The starting design was a 77-residue minibinder, modelled with two helices lying against the strands and loops of its target, the bacterial small ribosomal subunit protein uS10.

Target: MMQQNIRIRLKAFDHRTLDLSAKEIVSTAKRTGATVIGPVPLPTRIEKFTVNRSPHVDKKSREQFEIRTFKRVLDIVQPTPQTVDALMKLDLSAGVDVQIQVLG

Starting binder: GSLSFEDFLSQIRPISLSILADAIEDVLEDAEEEDDDEDSEAELAADIQEVIDNVGKTFREQVEEFREKGEALDENQ

The two are predicted to dock like this:
């Protein structure tokens, strides 16, 4: 039944929290007998925006901010039912967005 | 174990290529949200190269990890 690999995509604004969550997922998968490929760092997405302090900007938008989104991807190969159960119970940090894709 | 080095490579290589393809698609999707100028093309090429490099590095590290565990198990037996 669980012959299909699982691809996990992680995104966060804090690379330290992201890497800790990735490590916890990897450890959990390995502990339950699955093989893990990754985590592979993906290029950071950078979004820039301007914040105006008043409705009437008098010169130029000097207050530019950027938001960096860090990304990782990893595959869990041959997950067992225990692997899936453990991952579903895993309590990851609130700042980490986790996408789970069943391959195949 | 019954898993040879060649069997390990045949298992991990297709998975690494699948990750690479998926990661490149992600980079291409991000690029579609940006302007199509010459600076955007250079940034795209750099991002694609970064993905290639990172997948390659991960693959090599996992091959070396497999070799090291094989040596440790033989020594303990």

All the structures and binding outcomes here were computational predictions from a model, not measured results.

On the binder's first helix, I12, I15 and I19 gathered around target I37, while D22, D26, D30 and E33 formed salt bridges along target R7, R9, K71 and R45. The second helix followed the target from V36 to P43, and its E65 paired with target K30. Each step changed the best design so far, called the reference.

## Step 1: I12L, V51P, E65H

With I12L, V51P and E65H, the design ranked far worse. It could not be placed reliably on the target, so its contacts were unknown. Proline may have disrupted the second helix where V51 had met target P43, though the three substitutions were not separated.

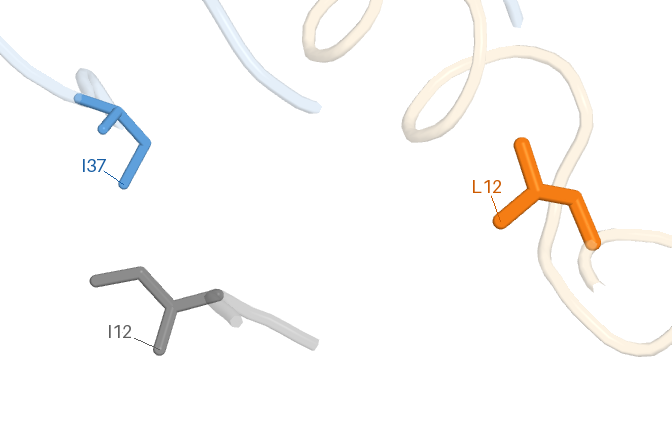
I12L near target I37, overlaid on the earlier design's pose, with the old side chain gray, the new one orange and target residues blue. Here and below, any dashes link polar atoms that lie close in one sampled model; only those that persist from model to model count as bonds in the text.

## Step 2: Q11M, I15V, S16T

Q11M, I15V and S16T improved predicted binding and were carried forward. Where glutamine had only grazed the target, methionine lay against its T35, V77 and Q78, plausibly extending the nonpolar interface. V15 kept the same partners as isoleucine, and position 16 remained peripheral.

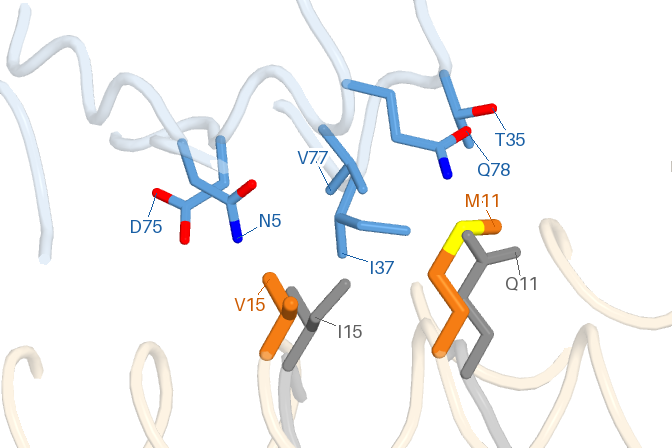
I15V and Q11M with target T35, I37, D75, V77 and Q78.

## Step 3: E33R, E50Y, T58D

E33R, E50Y and T58D left predicted binding essentially unchanged, and the reference stood. R33 gave up the salt bridge to target R45, while Y50 added target L42. D58 exchanged contact with target I37 for packing and a backbone hydrogen bond at neighboring G38. Gains and losses may have cancelled.

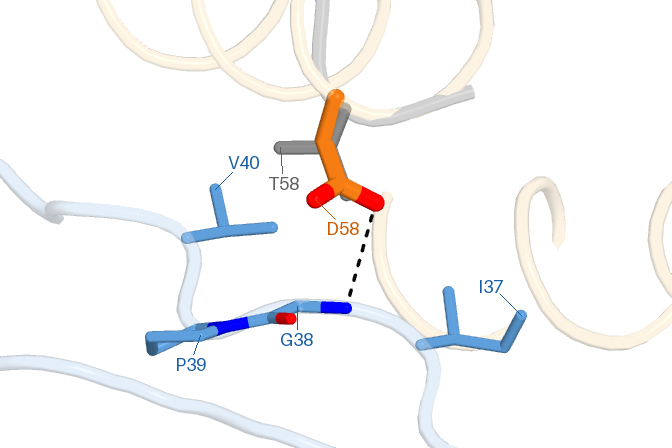
T58D beside target I37, G38, P39 and V40.

## Step 4: D22N, Q62E, E65D

D22N, Q62E and E65D made little difference to the ranking and were not kept. N22 held target R9 by a hydrogen bond instead of a salt bridge, E62 stayed against target I37, and the shorter D65 lost target K30. Neither salt bridge seemed indispensable in this combination.

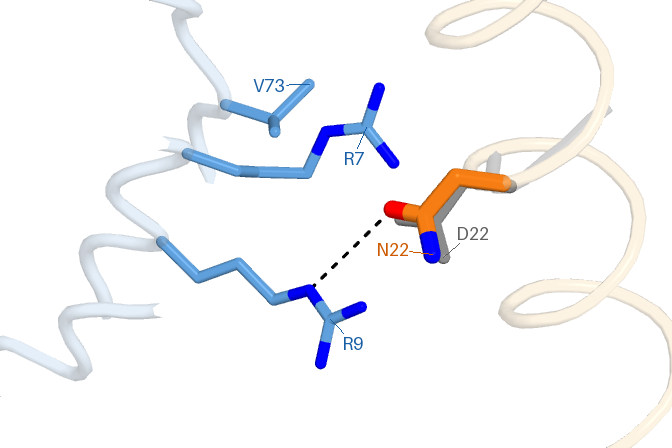
D22N facing target R7, R9 and V73.

## Step 5: M11N, D26Y, E50I

The predicted effect of M11N, D26Y and E50I was strongly negative. The short, polar N11 lost methionine's contacts, and Y26 touched target L42 and K71 but could not pair with the lysine's charge. I50 still met target P43, making the first two substitutions the likelier causes.

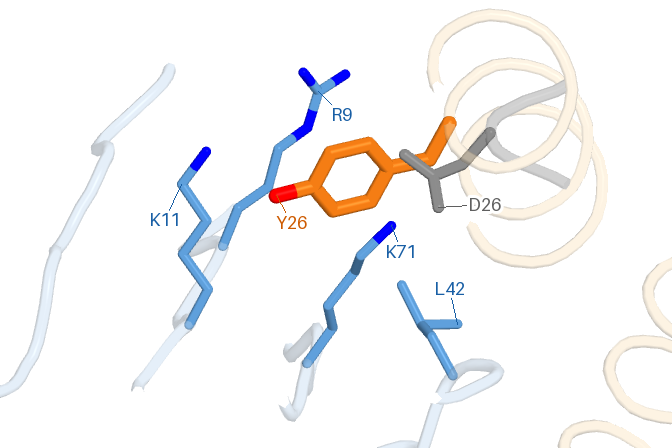
D26Y among target R9, K11, L42 and K71.

## Step 6: I12Y, T16Y, E33W

Three aromatic substitutions, I12Y, T16Y and E33W, were disfavored by the calculation. Both tyrosines touched target I37, but binder Q62 lost that residue and binder M11 lost target T35, suggesting crowding. W33 also forfeited the salt bridge to target R45.

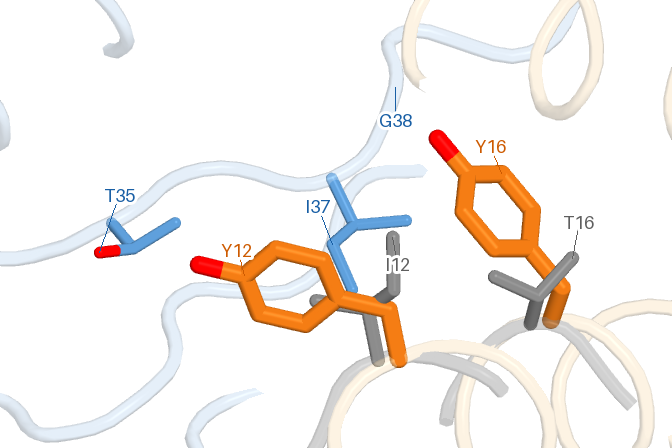
I12Y and T16Y near target T35, I37 and G38.

## Step 7: D26N, D30Q, V51L

D26N, D30Q and V51L reduced predicted binding. Replacing the two acids with amides removed their salt bridges, leaving a hydrogen bond from Q30 to target K71. L51 only brushed target P43, and binder E50 lost it too, so both charge and fit may have suffered.

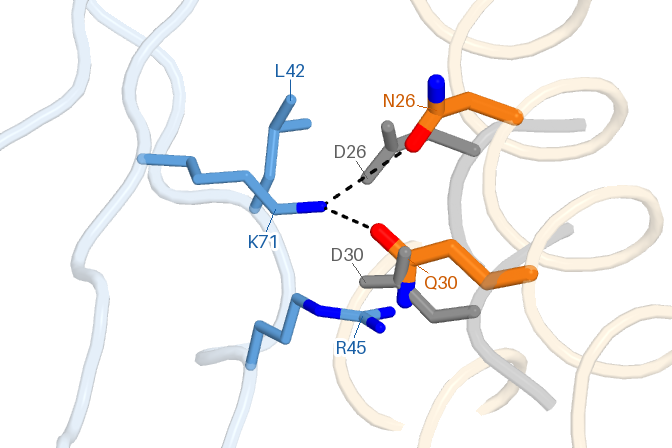
D30Q and D26N with target L42, R45 and K71.

## Step 8: D22L, V27I, V51L

The variant carrying D22L, V27I and V51L was far inferior by the score. L22 lay against target R7 and R9 without balancing their charge. I27 retained target P43, but L51 again slipped off it, hinting that leucine fitted there less well than the compact valine.

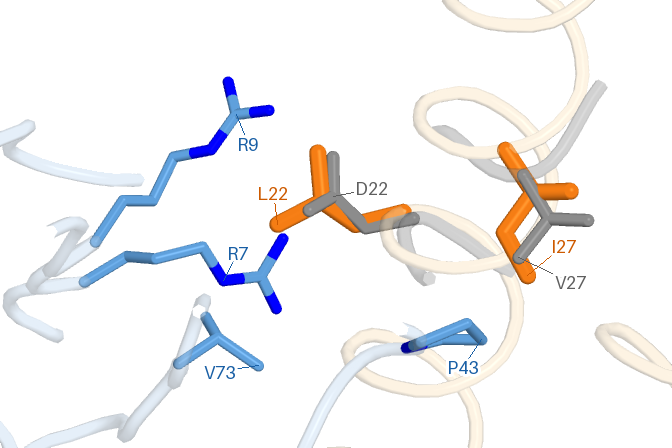
D22L and V27I with target R7, R9, P43 and V73.

## Step 9: D22N, D30N, E65K

D22N, D30N and E65K sharply reduced predicted binding, and no trustworthy pose emerged. All three original acids had paired with basic target residues. Since D22N had been tolerated in step 4, the other substitutions or the cumulative loss of negative charge seemed more likely responsible.

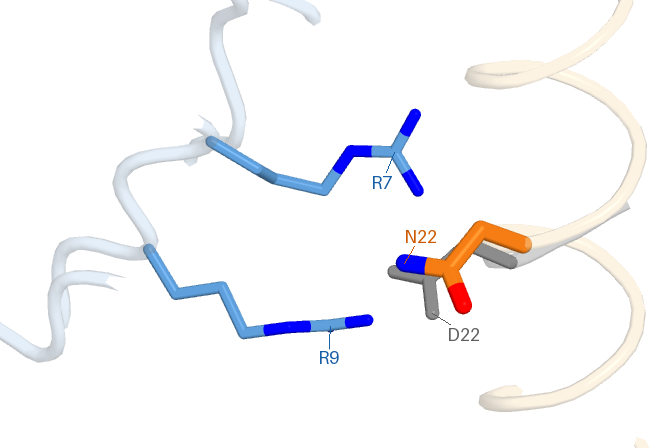
D22N with target R7 and R9.

## Step 10: D22E, E33L, E50R

Next came D22E, E33L and E50R, which ranked far worse. The longer E22 bridged to both target R7 and R9, but L33 lost target R45 and R50 lost target P43. Removing two acids and adding an arginine near a basic surface may have outweighed the extra bridge.

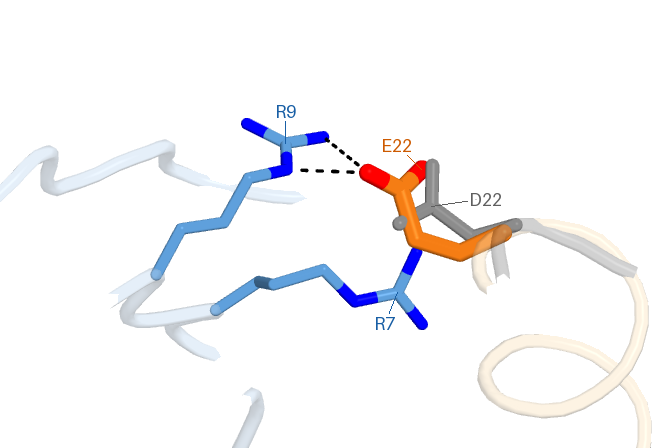
D22E opposite target R7 and R9.

## Step 11: L3M, E34A, Q62N

L3M, E34A and Q62N were favored by the calculation, and all three entered the reference. Q62 had rested on target I37, whereas the shorter N62 hydrogen-bonded to the backbone of target V36. That bond offered a possible explanation, although loop positions 3 and 34, with no lasting target contact before or after, could have contributed indirectly.

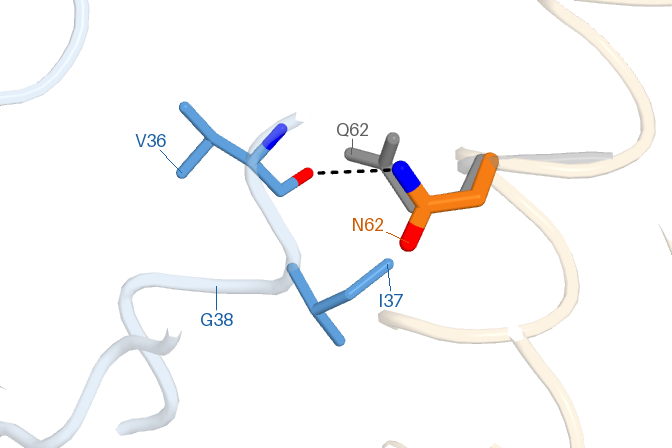
Q62N alongside target V36, I37 and G38.

## Step 12: D22M, V51M, N54M

Three methionines, D22M, V51M and N54M, had a large negative predicted effect. M22 reached target L42 and V73 but lost the salt bridge to target R9. M51 kept target P43, while M54 lost the hydrogen bond to the backbone of target P41. Packing also shifted elsewhere, and the new nonpolar contacts apparently did not repay the losses.

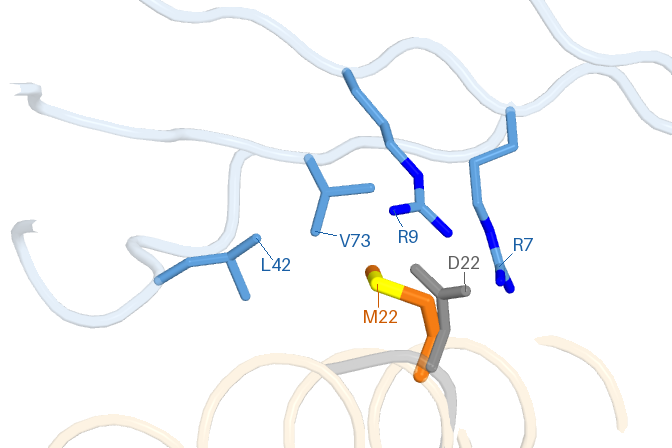
D22M among target R7, R9, L42 and V73.

## Step 13: D22Y, E50Q, N54F

D22Y, E50Q and N54F gave a design inferior by the score. The aromatic side chains stayed against the target but sacrificed the same salt bridge and backbone hydrogen bond as in step 12. Binder Q50 and V51 also left target P43. Bulk again looked like a poor replacement for polar pairing.

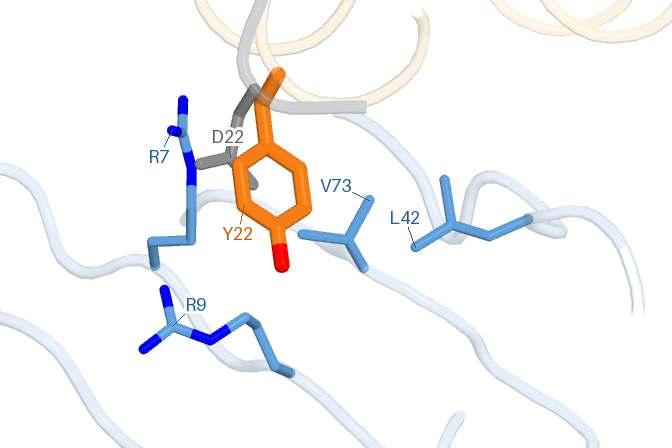
D22Y with target R7, R9, L42 and V73.

## Step 14: V15L, D22E, N62E

After V15L, D22E and N62E, predicted binding was reduced. L15 lost contact with target D75, and E62 gave up the backbone hydrogen bond to target V36. Those losses may explain the result, since E22 once more formed salt bridges with both neighboring target arginines.

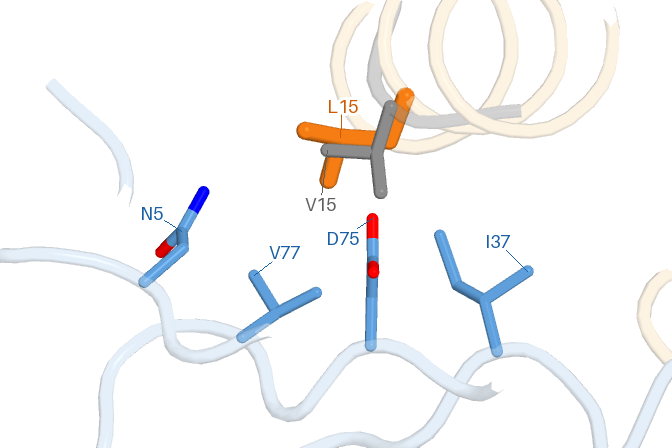
V15L near target N5, I37, D75 and V77.

## Step 15: M11F, V15T, E33L

M11F, V15T and E33L were strongly disfavored by the calculation. F11 made none of methionine's steady contacts, suggesting that hydrophobicity alone was insufficient there. The more polar T15 lost target V77, and L33 could not form the salt bridge to target R45.

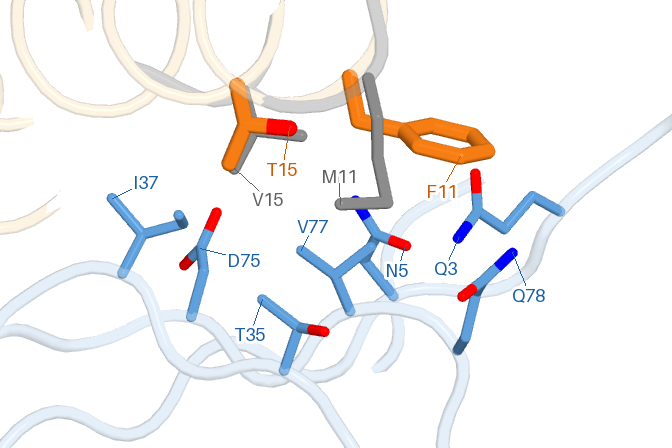
V15T and M11F with target T35, I37, D75, V77 and Q78.

## Step 16: D47N, T58V, G70Q

With D47N, T58V and G70Q, the design ranked better and became the reference. Valine replaced threonine's hydroxyl with a methyl, keeping target I37 and V40 and adding G38, plausibly a closer match to this nonpolar stretch. N47 still met target P43, and position 70 stayed off the interface. No substitution was tested alone.

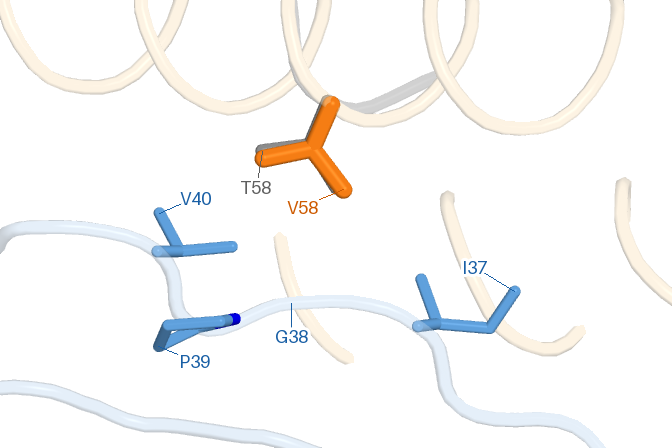
T58V against target I37, G38, P39 and V40.

## Step 17: S10A, I19L, K69A

The predicted effect of S10A, I19L and K69A was roughly neutral, and they were not retained. L19 kept target D75 but traded target I37 and V40 for R7 and V73, while binder I12 lost target I37. Positions 10 and 69 remained out of contact, so packing seemed merely redistributed.

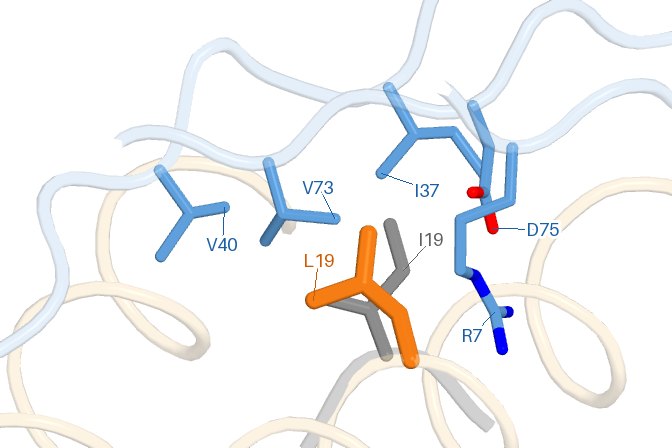
I19L among target R7, I37, V40, V73 and D75.

## The resulting design

The best design came from step 16 and ranked far better than the start. It carried L3M, Q11M, I15V, S16T, E34A, D47N, T58V, Q62N and G70Q, and its interface was predicted with confidence.

Final binder: GSMSFEDFLSMIRPVTLSILADAIEDVLEDAEEADDDEDSEAELAANIQEVIDNVGKVFRENVEEFREKQEALDENQ

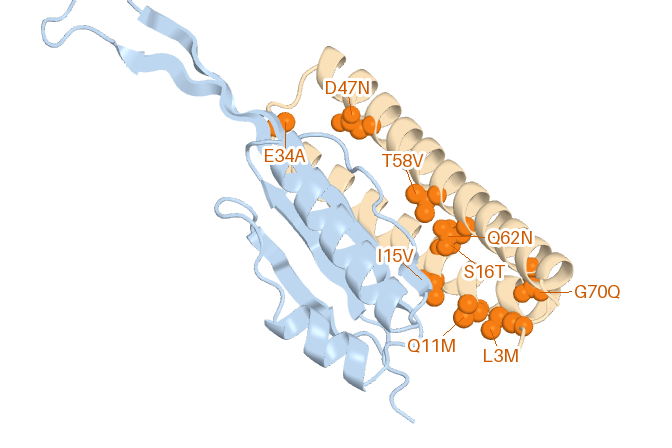
The whole final complex, with the target pale blue, the binder pale orange and side chains that differ from the start as orange spheres.

The predictions favored a binder that covered the patch around target I37, V40 and V77 with moderately sized nonpolar side chains: flexible methionine at 11, isoleucines at 12 and 19, and valines at 15 and 58. Binder valines 27 and 51 sat against target P43, while asparagines 54 and 62 supplied hydrogen bonds to the target backbone.

They also favored keeping acids at binder positions 22, 26, 30 and 33, facing target R9, K71 and R45. Because substitutions came in groups, these preferences remained inferences. The changes to avoid, by the calculation, were removing several acids together, trading polar pairings at 22 and 54 for bulk, crowding the nonpolar patch with aromatic rings, and putting proline or larger side chains at 51.